# Fitting a helical minibinder to a β-sheet surface

A β-sheet that exposes nonpolar side chains among charged ones poses a chemical problem: a binder must cover the oily surface without stripping water from charges that it cannot pair. Here such a site belongs to a nuclear transport factor 2 family protein from Sphingomonadales, and the binder has 71 residues and three helices.

Target sequence: MRKFLTTSILAASIALAGCSGAADETATGDNVAAGAEAESEALTFNTPVDNDVLTKMFQWWNTAYKNPEGFTPEAFGTYFTDDAVMRINGKKRVSGLDDLATHFRKIQADTDKVVINLPFIRSFSSPDGSKIFTYHSIDAAANGEDSNELVMGYAEIRDGKISVIDFLSVDGTHEAYETAE

Starting binder: DDDDNDEGLTDEQKLYKFLRRFQRRLERAIDESFKNPKQREEIKEFVRKQLRPIADAAKGQYSYIIRRVNQ

Folding the sequences together gives this model.
Amino acid sequence: MRKFLTTSILAASIALAGCSGAADETATGDNVAAGAEAESEALTFNTPVDNDVLTKMFQWWNTAYKNPEGFTPEAFGTYFTDDAVMRINGKKRVSGLDDLATHFRKIQADTDKVVINLPFIRSFSSPDGSKIFTYHSIDAAANGEDSNELVMGYAEIRDGKISVIDFLSVDGTHEAYETAE
Amino acid sequence: DDDDNDEGLTDEQKLYKFLRRFQRRLERAIDESFKNPKQREEIKEFVRKQLRPIADAAKGQYSYIIRRVNQ
């Protein structure tokens, strides 16, 4: 019984959220390779996402997690809009600042360690900064047992704050899956 | 985007459906955000490449993930 209680910490309470789209396997519809200017040889993949509100929120979150009183609606309101939603693995888990605080206080109470690893393994943002894409990992421990999560993240920014977070989270490390090319 | 029920779907079919919706949302955001078609395709290829290991991991954990959702 003392062995292998592996729980995805970010998705410890996974909810099914309705972002249904009955779309084709490829949602990109066409091959629009015509004549567009492709000046940038160094695409902004791995563009440093280091001064945006999502990075600042994760830096704050990692510190706040260590304090029993660190997760409050007011503190989350520094980084999130009042109507922010968070989806994990297709489910809306959180709506609003009170739900955010409650959700993460439960994570805090149920775990021994959670660290959202920075810098992101990969990240980039839209040119206007309103959409942020991440590929990152989380180190965690619960009941004396370590675990790792691998997360594909998407965030929308409105008025300088996070209005949507959408996570696809699974157990594992990047090295375990790196060779799946 | 609607909130279709998933009755009659297996857990594996539900997971596949969520992965497709997640990918579609990201690709739509890319289309709205980047105007250069070549850049769009490079970013979409990047997204697909990062999603594949996550999708493979999720297949191995998918019953556990669904059970946690229903708790």
């Amino acid at each position: 019984m003392r062995k292998f209680l592996t729980t995805s910490i970010l998705a410890a309470s996974i909810a099914l959220a309705g972002c249904s789209g009955a779309a084709d396997e490829t949602a990109t519809g066409d091959n629009v390779a015509a004549g567009a200017e492709a000046e940038s040889e160094a695409l902004t993949f791995n563009t440093p996402v280091d001064n945006d509100v999502l990075t600042k929120m994760f830096q704050w979150w990692n510190t706040a997690y260590k304090n029993p009183e660190g997760f409050t609606p007011e503190a989350f309101g520094t980084y999130f809009t009042d109507d922010a939603v968070m989806r994990i693995n297709g489910k809306k888990r959180v709506s609003g600042l009170d739900d955010l605080a409650t959700h993460f206080r439960k994570i805090q109470a149920d775990t021994d360690k959670v660290v959202i690893n920075l810098p992101f393994i990969r990240s980039f943002s839209s040119p206007d900064g309103s959409k942020i894409f991440t590929y990152h990992s989380i180190d965690a421990a619960a009941n004396g047992e370590d675990s790792n999560e691998l997360v594909m993240g998407y965030a929308e920014i409105r008025d300088g704050k996070i209005s949507v977070i959408d996570f696809l989270s699974v157990d594992g490390t990047h090295e375990a899956y790196e060779t799946a090319e | 985007d609607d909130d279709d029920n998933d009755e009659g779907l297996t857990d594996e079919q539900k997971l596949y459906k969520f992965l497709r919706r997640f990918q579609r949302r990201l690709e739509r955001a890319i289309d709205e955000s980047f105007k250069n078609p070549k850049q769009r395709e490079e970013i979409k290829e990047f997204v697909r490449k990062q999603l594949r290991p996550i999708a493979d991991a999720a297949k191995g954990q998918y019953s556990y993930i669904i059970r946690r959702v229903n708790q």

All structures and binding effects here are computed predictions, not experimental findings. Each step makes substitutions in the baseline, the best binder so far.

## Step 1: Ala57→Lys and Val69→Met

Compared with the baseline, the binder carrying Ala57→Lys in helix 2 and Val69→Met in helix 3 shows little change in predicted affinity. Neither design can be placed reliably on the target, so contacts offer no explanation. The starting binder stays.

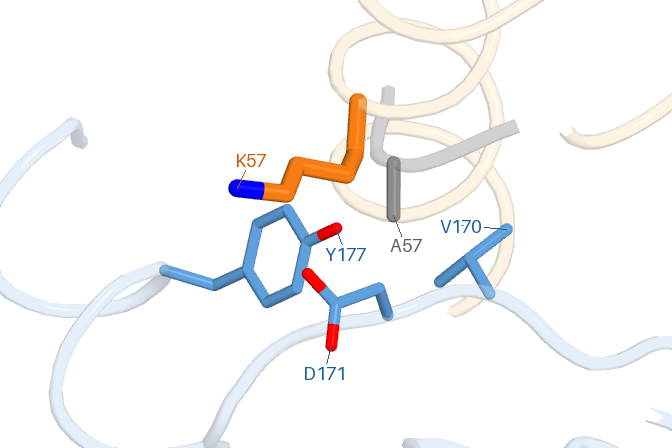
Ala57→Lys with target Val170, Asp171 and Tyr177; close-ups show the old side chain gray, the new orange and target residues blue. Here and below, any dashes link polar atoms that lie close in one sampled model; some don't hold up in repeat predictions, and the text doesn't count them.

## Step 2: Arg21→Lys and Ala58→Ser

After Arg21→Lys in helix 1 and Ala58→Ser in helix 2, predicted affinity is about the same. One substitution preserves a charge and the other adds a hydroxyl, but the binding geometry remains uncertain. Neither is kept.

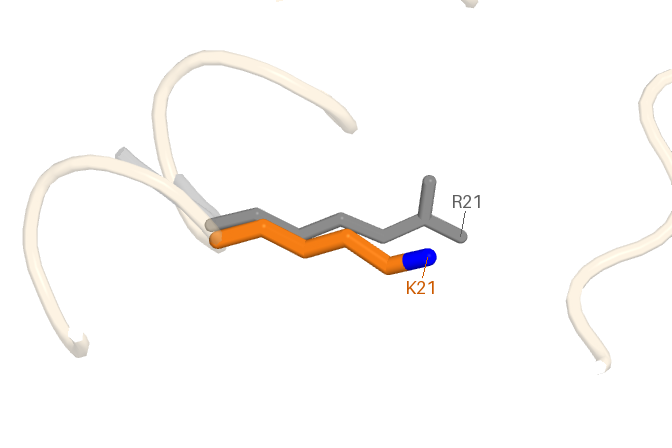
Arg21→Lys, with the old binder superimposed on the new pose and no target residue near enough to draw.

## Step 3: Ala57→Leu

The Ala57→Leu variant is predicted to bind better than the baseline. The binder now has a defined placement, with Leu57 against target Val170 and Gly172. Leucine probably covers nonpolar surface that alanine's methyl group scarcely reaches. This variant becomes the baseline.

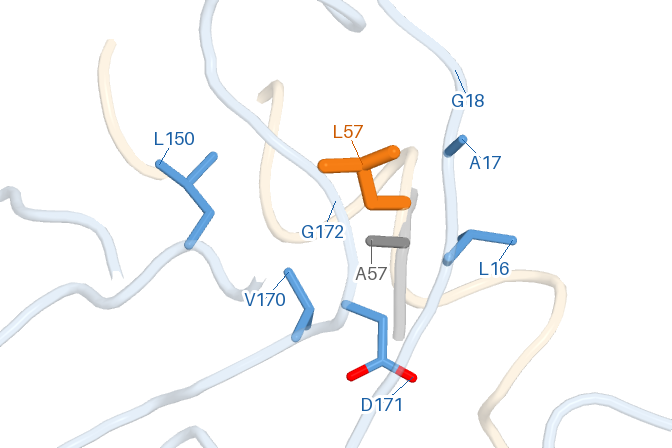
Ala57→Leu with target residues including Leu150, Val170, Asp171 and Gly172.

## Step 4: Phe18→Leu and Tyr64→Lys

With Phe18→Leu and Tyr64→Lys, modelled binding improves greatly. In helix 1, Leu18 retains phenylalanine's contacts with target Asn89 and Leu168 but loses Gly90. In helix 3, Tyr64 only grazes the target, whereas Lys64 forms a salt bridge with target Asp171.

The binder shifts, and its Ser33 and Arg68 gain hydrogen bonds to target Lys131 and the Ser169 backbone, respectively. The new charge pair plausibly contributes, although neither substitution is tested alone. Both are carried forward.

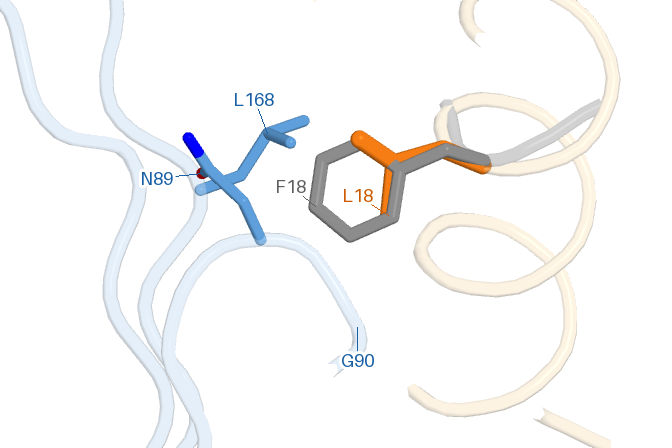
Phe18→Leu with target Asn89, Gly90 and Leu168, the old binder superimposed on the new pose.

## Step 5: Arg25→Gln and Leu57→Lys

Combining Arg25→Gln with Leu57→Lys severely hurts predicted binding. In helix 1, position 25 trades a salt bridge with target Asp166 for a hydrogen bond. Lys57 reaches target Leu150 and the Thr173 backbone but abandons leucine's packing against Val170, Gly172 and Tyr177. A charge on this nonpolar patch may be costly, though this step cannot separate the two effects. Both are discarded.

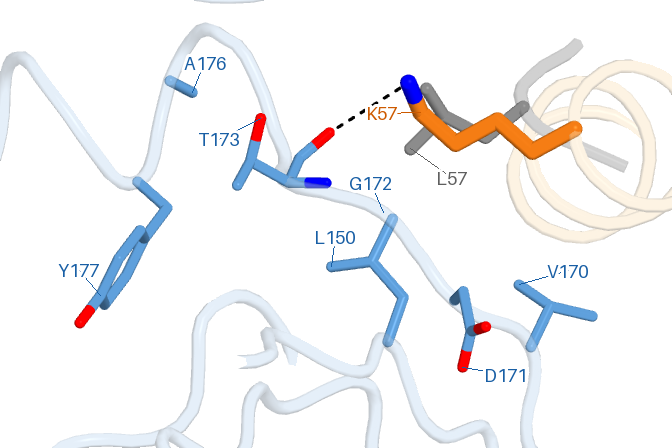
Leu57→Lys with target residues including Leu150, Val170, Gly172, Thr173 and Tyr177.

## Step 6: Pro53→Arg and Leu57→Ala

Relative to the baseline, the binder carrying Pro53→Arg and Leu57→Ala shows a loss of predicted affinity. In helix 2, Pro53 rests against target Tyr135 and Tyr177, while arginine only brushes Tyr177. Ala57 hardly reaches target Val170, and the binder moves. Lost packing at either position could be responsible, and the baseline stands.

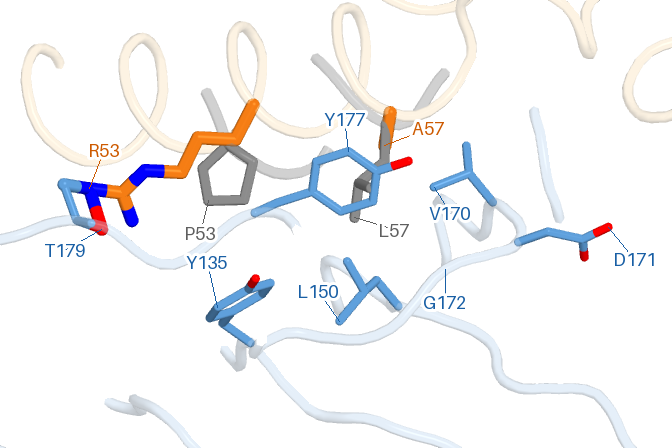
Pro53→Arg and Leu57→Ala with target residues including Tyr135, Val170 and Tyr177.

## Step 7: Ser33→Gly

After Ser33→Gly in helix 1, computed affinity is much higher. Serine contacts target Ser126 and hydrogen-bonds to Lys131, whereas glycine only skims them. The binder resettles: its Glu32 forms a salt bridge with target Lys131, and its Phe34 gains contact with target Ser125. Removing the hydroxyl may free the lysine for a better partner, so a hydrogen bond is not always worth preserving. Gly33 is kept.

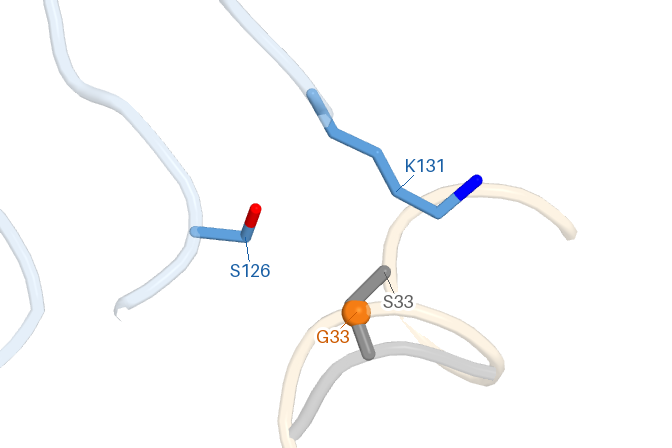
Ser33→Gly with target Ser126 and Lys131.

## Step 8: Phe34→Asn

The Phe34→Asn variant is predicted to perform far worse than the baseline. In the loop after helix 1, Phe34 lies across target Phe124, Ser125, Ser126 and Pro127. With small, polar asparagine, no reliable placement remains, suggesting that the ring anchors the binder. Phe34 stays.

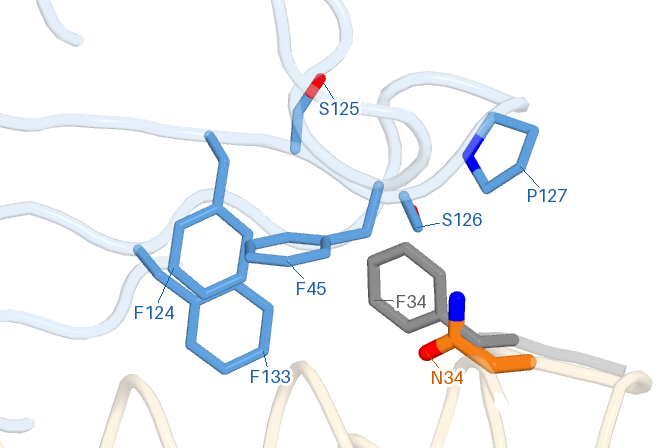
Phe34→Asn superimposed on the earlier pose, with target residues including Phe124, Ser125, Ser126 and Pro127.

## Step 9: Ile65→Val

With Ile65→Val in helix 3, modelled binding holds steady. The binder shifts and this side chain's packing moves from target Asn89 to Val170, while the backbone hydrogen bond to Asn89 persists. Isoleucine's extra carbon seems dispensable, but the baseline is unchanged.

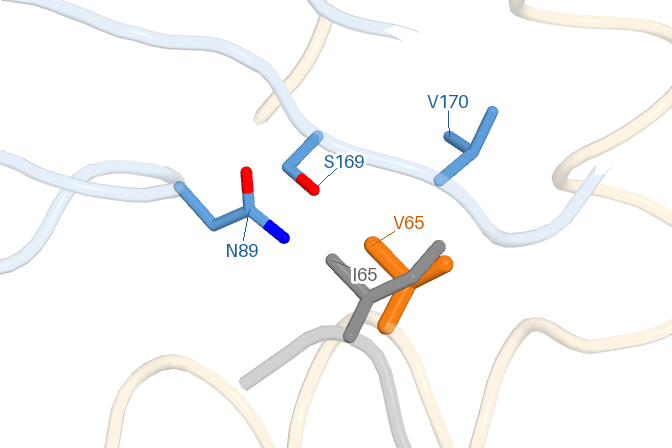
Ile65→Val with target Asn89, Ser169 and Val170, the old binder superimposed on the new pose.

## Step 10: Arg25→Lys and Leu51→Glu

Together, Arg25→Lys and Leu51→Glu badly hurt predicted binding. In the baseline, Arg25 pairs with target Asp166, and Leu51 in helix 2 touches target Met152. The variant has no dependable geometry. Lysine preserves a charge while glutamate introduces one at a nonpolar contact, making Glu51 the likelier, though unproven, cause. Neither is kept.

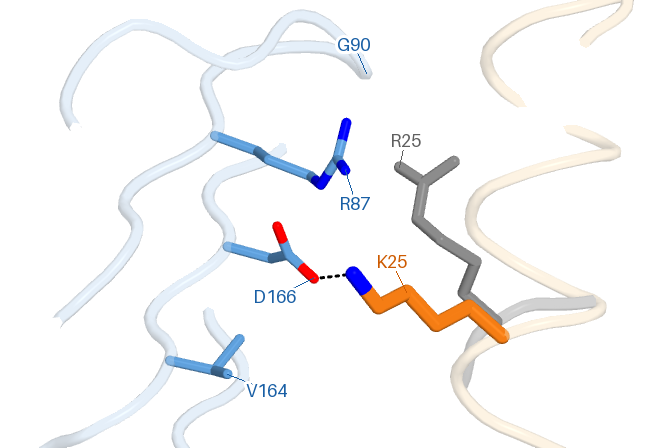
Arg25→Lys with target Arg87, Gly90, Val164 and Asp166.

## Step 11: Ile30→Val

Compared with the baseline, the binder carrying Ile30→Val shows essentially unchanged predicted affinity. Both side chains reach from helix 1 to target Phe133, so the smaller one apparently suffices. The baseline retains Ile30.

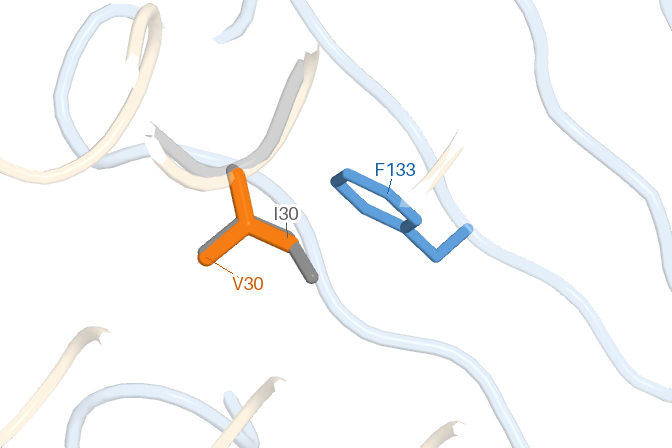
Ile30→Val with target Phe133.

## Step 12: Leu15→Phe and Ile43→Gly

After Leu15→Phe and Ile43→Gly, predicted affinity is higher. Position 15, in helix 1, makes no persistent target contact with either side chain. In helix 2, Ile43 meets target Phe45 and Phe124, whereas glycine only grazes target Leu43 and Phe124.

As the binder shifts, its Leu26, Ile30 and Phe34 gain packing against target Met152, Phe124 and Leu43, respectively, while helix 2 loses some contact with target Ala176 and Tyr177. Removing bulk may let helix 1 seat more closely, but neither substitution can be credited alone. Both enter the baseline.

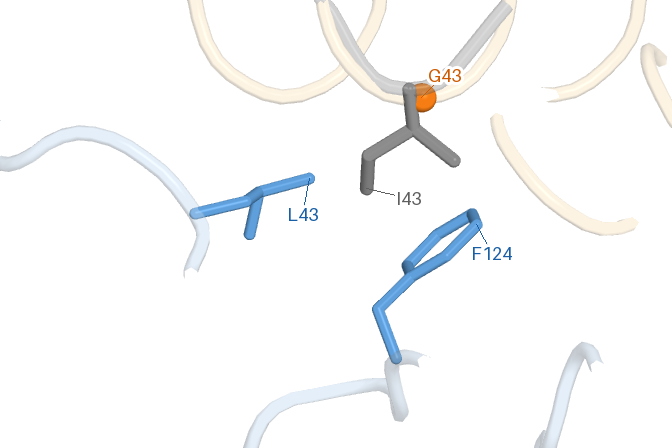
Ile43→Gly with target Leu43 and Phe124, the old binder superimposed on the new pose.

## Step 13: Ile30→Leu and Gly33→Ala

The variant with Ile30→Leu and Gly33→Ala is predicted to perform on par with the baseline. Leu30 preserves contact with target Phe124 and Phe133, and Ala33 meets target Lys131 more fully than glycine does. Tolerance of alanine suggests that serine's drawback lies in its hydroxyl. Neither substitution is adopted.

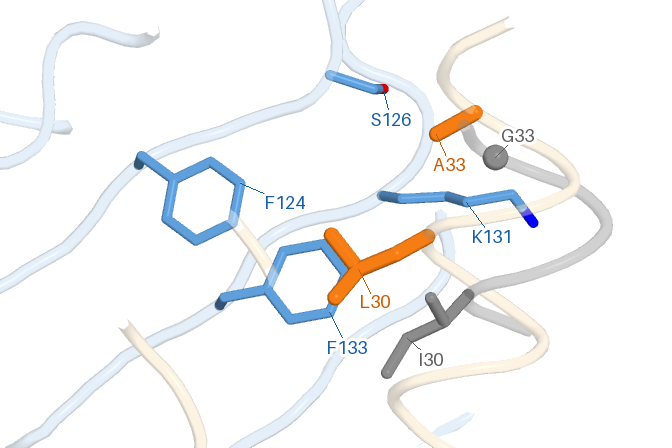
Ile30→Leu and Gly33→Ala with target Phe124, Ser126, Lys131 and Phe133.

## Step 14: Arg25→Gln

The Arg25→Gln substitution is roughly neutral for predicted binding. Glutamine gives up the salt bridge with target Asp166 but also removes a positive charge near target Arg87, and these effects may cancel. This points to Lys57 as the main liability in step 5, although the baseline differs. Arg25 remains.

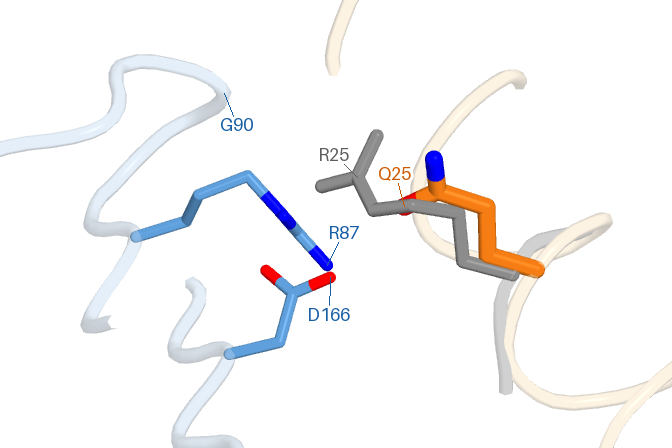
Arg25→Gln with target Arg87, Gly90 and Asp166.

## Step 15: Phe34→His

With Phe34→His, modelled binding deteriorates sharply. Histidine leaves target Leu43 and the Phe124 to Pro127 stretch for Ala42 and Phe45. The binder shifts, and its Leu26 loses target Met152 and Tyr154. A smaller, more polar ring apparently cannot replace phenylalanine, which is retained.

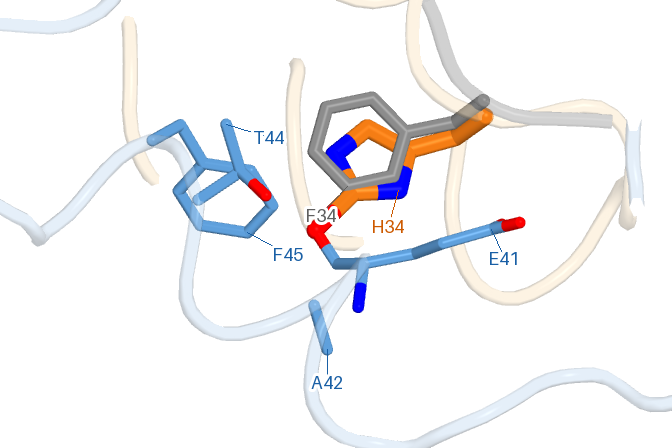
Phe34→His with target Glu41, Ala42, Thr44 and Phe45, the old binder superimposed on the new pose.

## Step 16: Ile54→Leu

Against the baseline, the binder carrying Ile54→Leu in helix 2 shows no clear change in predicted affinity. Leucine keeps target Leu150, Val151, Leu168 and Val170 and exchanges Met152 for Tyr135. The two isomers probably cover this patch comparably, and Ile54 stays.

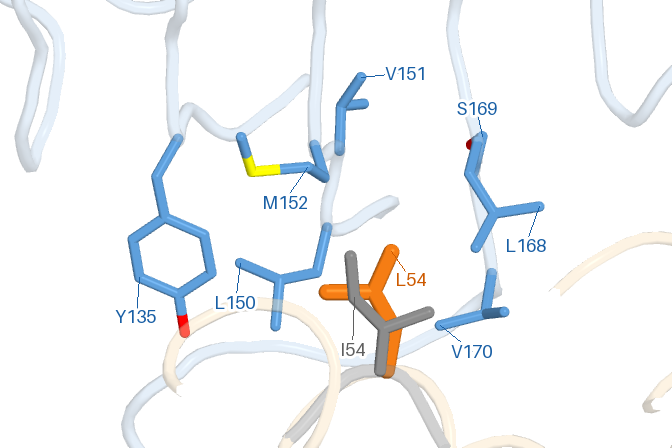
Ile54→Leu with target residues including Tyr135, Leu150, Met152, Leu168 and Val170.

## What this target wants from a binder

The best design is that of step 12, predicted to bind far better than the start. It carries Leu15→Phe, Phe18→Leu, Ser33→Gly, Ile43→Gly, Ala57→Leu and Tyr64→Lys.

Final binder: DDDDNDEGLTDEQKFYKLLRRFQRRLERAIDEGFKNPKQREEGKEFVRKQLRPIADLAKGQYSKIIRRVNQ

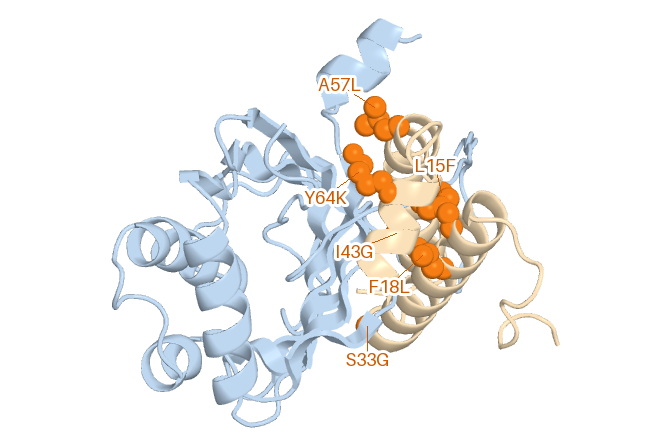
The final complex, with the target pale blue, the binder pale orange and side chains that differ from the start as orange spheres.

The predictions favor a broad nonpolar face. Binder Phe22, Leu26, Ile30, Phe46, Leu51 and Ile54 cover the sheet around target Phe124, Phe133, Met152 and Leu168. The clearest preferences on this face are phenylalanine at binder position 34, against target Phe124 to Pro127, and leucine at 57, against target Val170 and Gly172. Binder positions 30, 54 and 65 tolerate similar aliphatic residues. Position 33 favors glycine or alanine, and Gly43 is supported only alongside Phe15.

In the favored design, binder Glu32 pairs with target Lys131, and binder Lys64 and Arg68 with target Asp171, while the salt bridge from binder Arg25 appears optional. The predictions argue against serine at binder position 33, asparagine or histidine at 34, and alanine at 57. With less certainty, they also discourage charges at 51 and 57, where the target offers nonpolar surface.